The target, ribonuclease VapC: MNIILLDTNIVSFLYKGDSRAKQYASYLQGQRLAISFMTVAELYQWAAVRRWGAGRKKQLEESLKANYIILAFNIELCQIWREIRAVRRARGKPISPQDAWIAATALQYKLPLVTHNPADFEDIQNLEVITAVS

The starting nanobody, numbered sequentially rather than by an antibody scheme: QVQLQESGGGLVQPGGSLRLSCAASGFTLSIYFMYWVRQAPEKGLEWVSVIFFFSFFVYYADSVKGRFTVSRDNAKNTLYLQMNSLKPEDAAQYYCAKITSGDIDDTSEVRGQGTQVTVSS

Co-folded model of the target and the binder:
Amino acid sequence: MNIILLDTNIVSFLYKGDSRAKQYASYLQGQRLAISFMTVAELYQWAAVRRWGAGRKKQLEESLKANYIILAFNIELCQIWREIRAVRRARGKPISPQDAWIAATALQYKLPLVTHNPADFEDIQNLEVITAVS
Amino acid sequence: QVQLQESGGGLVQPGGSLRLSCAASGFTLSIYFMYWVRQAPEKGLEWVSVIFFFSFFVYYADSVKGRFTVSRDNAKNTLYLQMNSLKPEDAAQYYCAKITSGDIDDTSEVRGQGTQVTVSS
Repeated sequence: MNIILLDTNIVSFLYKGDSRAKQYASYLQGQRLAISFMTVAELYQWAAVRRWGAGRKKQLEESLKANYIILAFNIELCQIWREIRAVRRARGKPISPQDAWIAATALQYKLPLVTHNPADFEDIQNLEVITAVS
Repeated sequence: QVQLQESGGGLVQPGGSLRLSCAASGFTLSIYFMYWVRQAPEKGLEWVSVIFFFSFFVYYADSVKGRFTVSRDNAKNTLYLQMNSLKPEDAAQYYCAKITSGDIDDTSEVRGQGTQVTVSS
């Protein structure tokens, strides 16, 4: 059983029951699902923007812990993150800090990244990207 | 102690129906991503459906779509697979399973012993 890293948009599709989640079912089945600490933070920000009550936020926390391997930040990850951002900036294609954390996590653990926005992860050496977007 | 127990298998003729049950103990079924898988003799595991908890969003393999339906009863902590229009190709040992989470080094898997479905004329 292999491990795959999910970008925040994929986790959001699964949580909301978005119809786009269907396009990823074959990539997810039989796999262990991992997410970056940054995806957790982005989902909590999403809940805060929508002003979720405490009970609903607790359900989100329980679901993430129940269904995902949550990969925490570490010092080594910071160097990978800086390298990604420096290379992308030098090429005139800056990457957001959030996406850089997700990409760095994929690189550190040598995991393929599943995303609905493959363009955000272009030109990142050694990153395997899986997407339903052509 | 976390356990899953499948039941409801048996012998049925082509075109017949069966309902499989997956009873969970030691955890609350409805907060987990779950799946139904099957294994025929000399074949690997084939996924049948994946159940995503919050939306209760269910994806089916193309081979079973339209014939199989997943449901759950949260009060009984039980997941069901309703199988209609059964074909000889559906004959297999059927399992329910929880998607593995936790530490990246943890390789433990939670599934039951399975229930046998046999389809013969």

All structures and binding outcomes here are predictions, with no experimental measurements behind them.

## Mutant 1: F57Y

The F57Y variant seemed, by prediction, to bind about as strongly as its parent, the starting design, which was retained. In CDR2, Phe57 had rested against target Ala21 and Lys22, whereas tyrosine lay against Lys16 and Gly17. One ring contact apparently replaced another of similar worth.

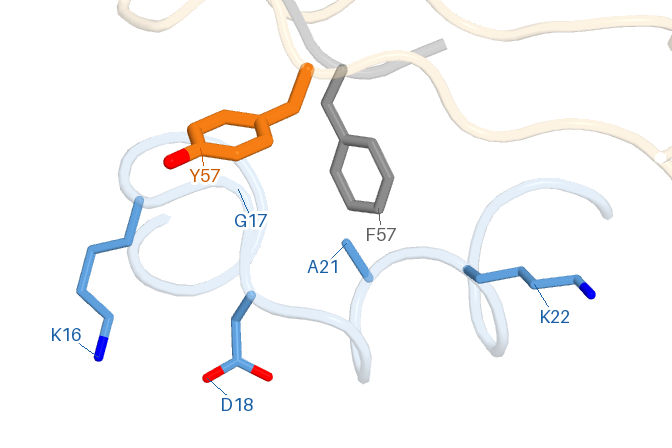
F57Y, with the old side chain gray, the new one orange, and target Lys16, Gly17, Ala21 and Lys22 blue. Here and below, any dashes link polar atoms that lie close in one sampled model; the text goes by what most predictions agree on, which may be fewer bonds.

## Mutant 2: I31T, F33Q

With I31T and F33Q in CDR1, the binder was predicted to hold the target less firmly. Both original residues made backbone hydrogen bonds to target Asn67, and Phe33 also nestled against target Leu33, Asn67 and Tyr68. The mutant could not be placed reliably, so blaming the lost ring remained an inference.

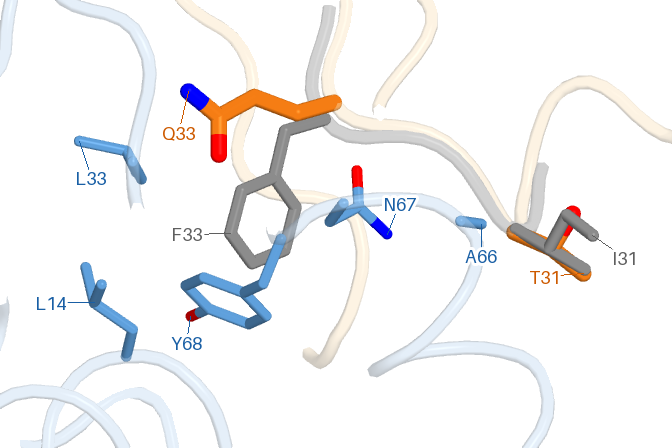
I31T and F33Q near target Leu33, Asn67 and Tyr68.

## Mutant 3: S101V, I104M

Once S101V and I104M were made in CDR3, the modelled grip stayed about as tight as the parent's. Valine gave up serine's hydrogen bond to the target's Ala66 backbone but reached Ile69, and methionine added target Leu71. These nonpolar gains may have been offset as binder Asp103 and Asp106 lost their backbone bonds to target Arg32.

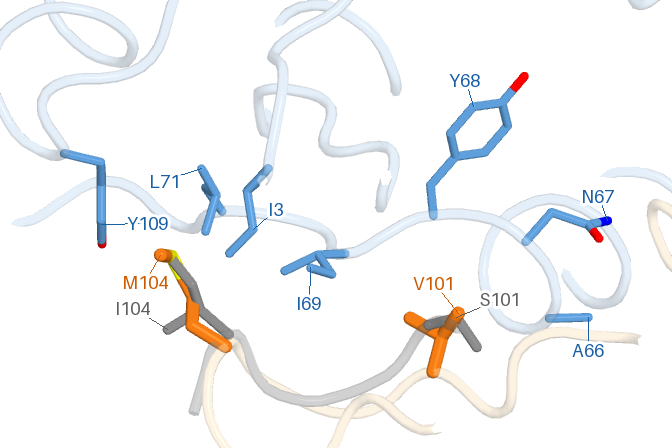
S101V and I104M among target Ile3, Ala66, Ile69, Leu71 and Tyr109.

## Mutant 4: Y32V, F52Y, S55K, S101M

The variant combining Y32V, F52Y, S55K and S101M, across all three CDRs, appeared to match the parent's predicted affinity. Val32 only grazed target Ala66, Tyr52 lost target Leu28, and Met101 traded a hydrogen bond for packing. Lys55 settled against target Lys16 and Gly17, perhaps compensating.

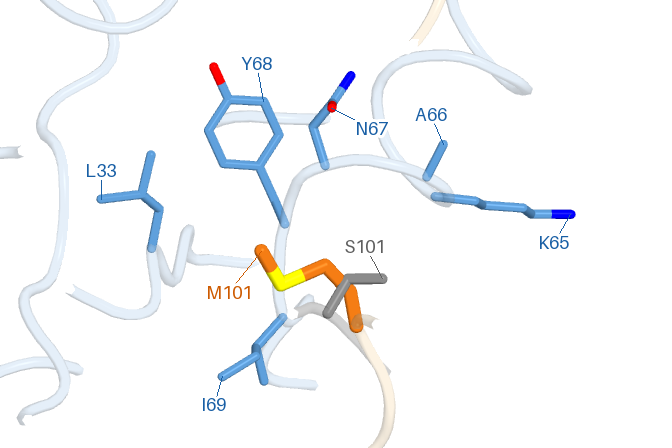
S101M beside target Ala66, Asn67 and Tyr68.

## Mutant 5: I31Y, F33L, F54Y, S101P

With I31Y, F33L, F54Y and S101P, the computed hold was far weaker, and no dependable structure emerged. Three substitutions altered residues touching target Asn67, while Phe54 had met target Tyr15, Gln59 and Ser63. Proline restricts the backbone and lacks serine's hydroxyl, but its share of the loss was unknown.

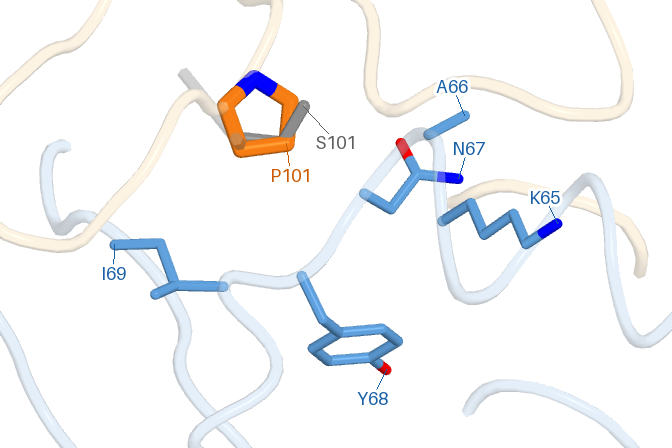
S101P near target Lys65 through Ile69.

## Mutant 6: F52Y, D103Y

Once F52Y and D103Y were made, the binder was expected to grip more loosely, in an uncertain orientation. Phe52 had touched target Leu14 and Leu28, and Asp103 had made a backbone bond to target Arg32. Since mutant 4 tolerated F52Y, suspicion fell tentatively on the bulky tyrosine in CDR3.

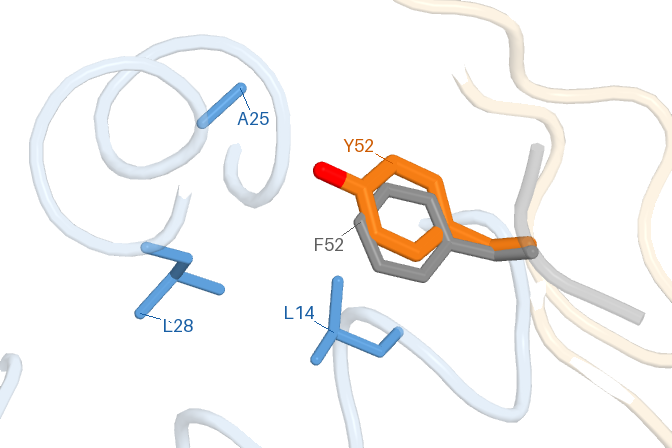
F52Y beside target Leu14, Ala25 and Leu28.

## Mutant 7: I31N, F33N, S55D, T100V

The I31N, F33N, S55D and T100V variant seemed in the calculations to bind far less strongly, with its contacts unresolved. Binder Ser55 and Thr100 had scarcely touched the target. As in mutant 2, polar replacements for binder Ile31 and Phe33 plausibly removed useful hydrophobic surface.

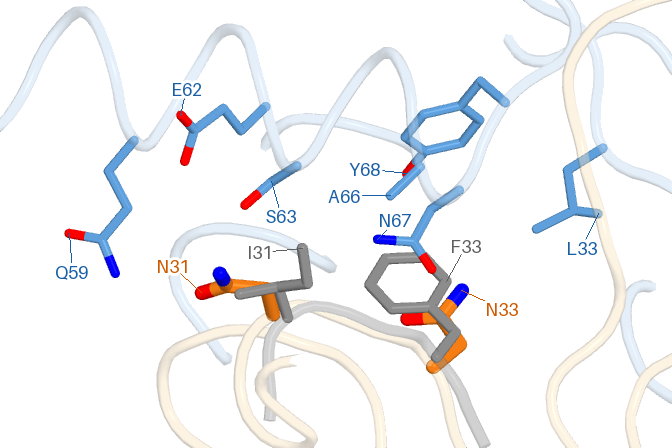
I31N and F33N near target Leu33, Ser63, Asn67 and Tyr68.

## Mutant 8: T100N, E109I

With T100N and E109I in CDR3, the binder was predicted to hold far more firmly, and it became the parent. Glu109 had lacked a stable partner, but isoleucine met target Met1, a natural hydrophobic pairing. Binder Phe53 and Ile99 also gained contacts with target Leu14 and Gly30, respectively. Asn100 made no lasting contact, suggesting that E109I mattered more, although neither was tested alone.

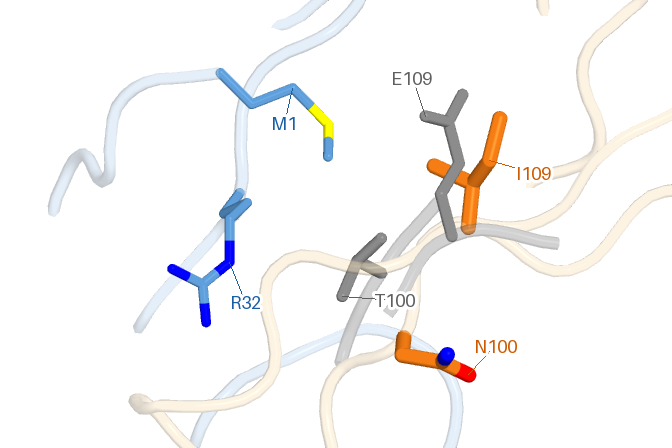
T100N and E109I with target Met1 and Arg32.

## Mutant 9: I31R, S101Y, I104E, D105E

Once I31R, S101Y, I104E and D105E were made, the computed grip was far looser, and the binding geometry was unclear. Charges replaced two isoleucines, which had lain against target Glu62 and Ala66, and Ile3 and Tyr109. A large ring replaced binder Ser101, which had bonded to the target backbone. Any of these could have spoiled the fit.

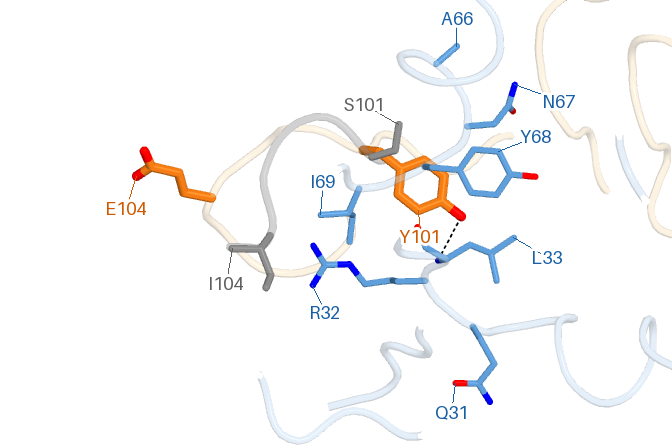
S101Y and I104E near target Arg32, Ala66 and Tyr68.

## Mutant 10: Y32N

The Y32N variant appeared, by prediction, to bind more strongly and became the parent. Tyrosine in CDR1 had leaned on target Ala66, which asparagine merely brushed. Binder Lys98 now hydrogen-bonded to that alanine's backbone, Ile31 shifted from target Ala66 to Ser63, and Phe53 left target Asn67. The smaller residue may have let its neighbours settle better.

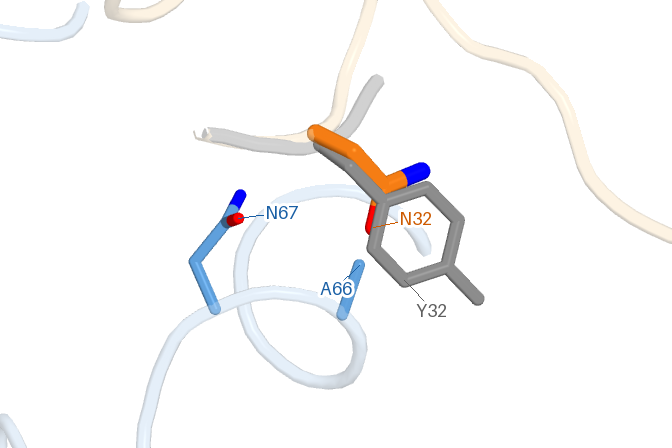
Y32N beside target Ala66 and Asn67.

## Mutant 11: S30R

With S30R, the modelled hold was just about as firm, and the parent stayed. Arginine reached from CDR1 to hydrogen-bond with target Gln59, where serine had made no regular contact. Such a bond may only repay the cost of ordering a long side chain and displacing water.

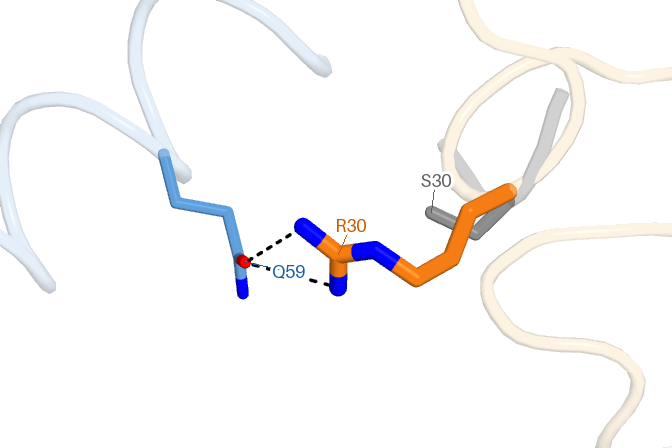
S30R with target Gln59.

## Mutant 12: F54V

Once F54V was made in CDR2, the expected grip was about the same, and the substitution was not kept. Valine still met target Tyr15 and Gln59, suggesting that the ring was dispensable. Binder Ser55 gained a bond to the target's Leu14 backbone, while binder Trp47 and Phe53 lost some packing.

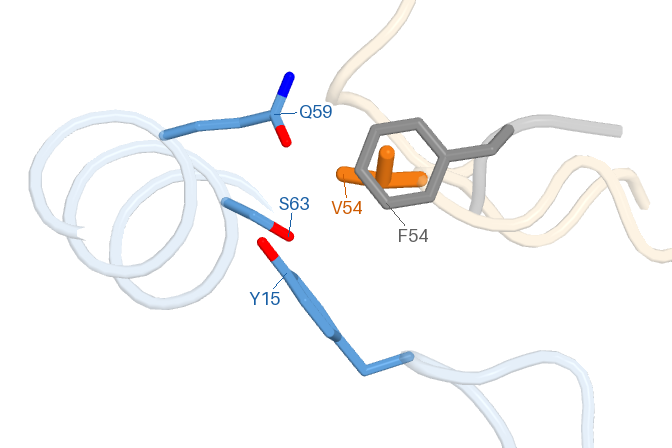
F54V near target Tyr15, Gln59 and Ser63.

## Mutant 13: Y35L, D106W

The Y35L and D106W variant was predicted to bind far less strongly, without a trustworthy arrangement. In CDR1, Tyr35 had covered target Gln29 and Gly30 and hydrogen-bonded to the latter's backbone, which leucine's side chain cannot do. Tryptophan might also have disturbed the backbone bond from position 106 to target Arg32.

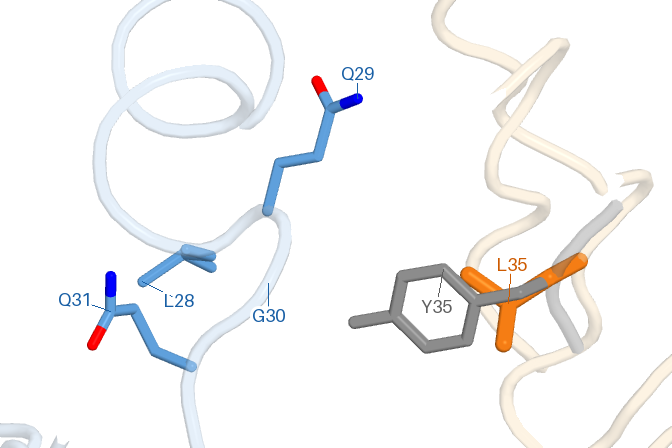
Y35L beside target Leu28 through Gln31.

## Mutant 14: S30R, F53I, N100T, D105N

With S30R, F53I, N100T and D105N, the computed hold was firmer, and all four passed into the new parent. Arg30 again bonded to target Gln59, and Ile53 kept only target Tyr15. Binder Phe33, Phe57 and Ile99 gained target Leu14, Gly17 and Arg32, respectively. The restored Thr100 had no stable partner, and Asn105 only skimmed target Arg32, so the contacts singled out no cause.

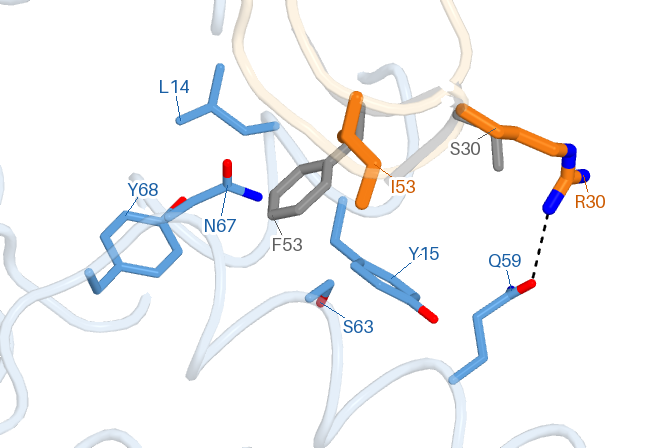
S30R and F53I near target Leu14, Tyr15 and Gln59.

## Mutant 15: N105D

Once N105D was made, the predicted grip loosened, isolating a preference for asparagine at this CDR3 position. Both residues scarcely reached target Arg32, so direct contacts did not explain it. Elsewhere, binder Phe33 lost target Tyr68, which perhaps outweighed gains by binder Ile31 and Ile53.

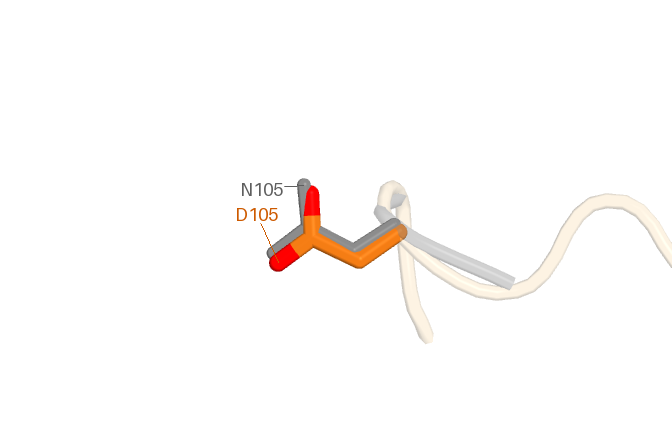
N105D, with no target residue close enough to draw.

## Mutant 16: N32L, F33E, F54L, I109T

The N32L, F33E, F54L and I109T variant seemed to bind far less strongly in the modelling, which left its placement doubtful. Glutamate put a charge where Phe33 had met target Leu14, Leu33 and Tyr68, and threonine offered target Met1 less hydrophobic surface. Both were plausible causes.

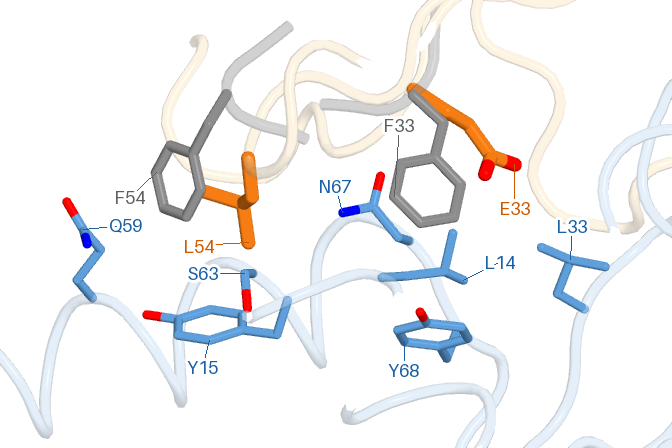
F33E and F54L, laid onto the parent's pose, near target Leu14, Tyr15, Leu33 and Tyr68.

## Mutant 17: Y59Q, S101M

With Y59Q and S101M, the binder was predicted to hold far less firmly. In CDR2, Tyr59 had spanned target Ala25, Ser26 and Gln29, a surface glutamine hardly reached. Met101 lost serine's bonds to the backbone of target Lys65 and Ala66, and a new bond from binder Thr107 to target Arg32 did not compensate. Mutant 4 had tolerated S101M, in a different background, making Y59Q the likelier cause.

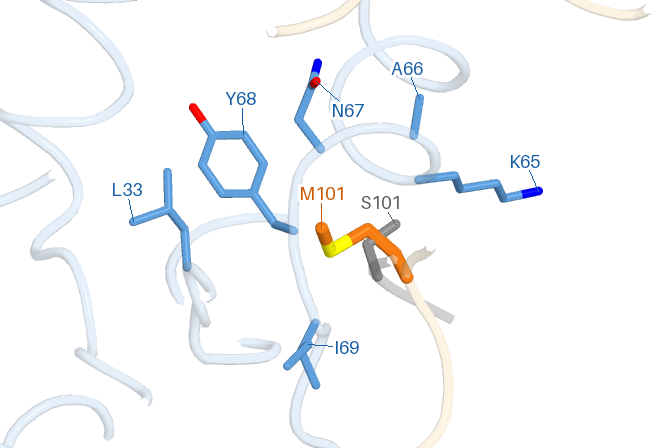
S101M beside target Lys65, Ala66, Asn67 and Tyr68.

## What VapC wants from a binder

Mutant 14 was the best design, with far stronger predicted binding than the start, from which it differed by S30R, Y32N, F53I, D105N and E109I.

Its sequence: QVQLQESGGGLVQPGGSLRLSCAASGFTLRINFMYWVRQAPEKGLEWVSVIFIFSFFVYYADSVKGRFTVSRDNAKNTLYLQMNSLKPEDAAQYYCAKITSGDINDTSIVRGQGTQVTVSS

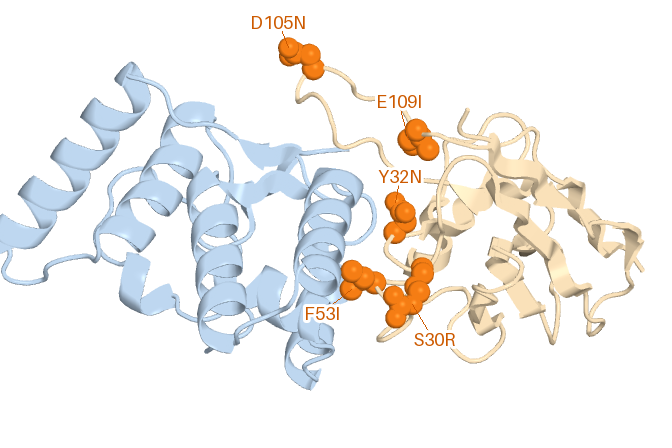
The final complex, with the target pale blue, the binder pale orange and side chains differing from the start as orange spheres.

The predictions favored a broad hydrophobic and aromatic binder face: Phe33 against target Leu14, Leu33 and Tyr68, Tyr35 and Tyr59 around target Gln29, Ile104 against target Ile3 and Tyr109, and Ile109 on target Met1. Hydrogen bonds involving backbone atoms tied CDR1 to target Asn67, the small Ser101 to target Lys65 and Ala66, and binder positions 103, 104 and 106 to target Arg32.

Single substitutions supported asparagine at binder positions 32 and 105, and showed latitude for valine at 54 and tyrosine at 57. The predictions argued against polar or charged residues at binder positions 31, 33 and 104, and against losing the tyrosines at 35 and 59, although those warnings rested on mutants carrying several substitutions at once.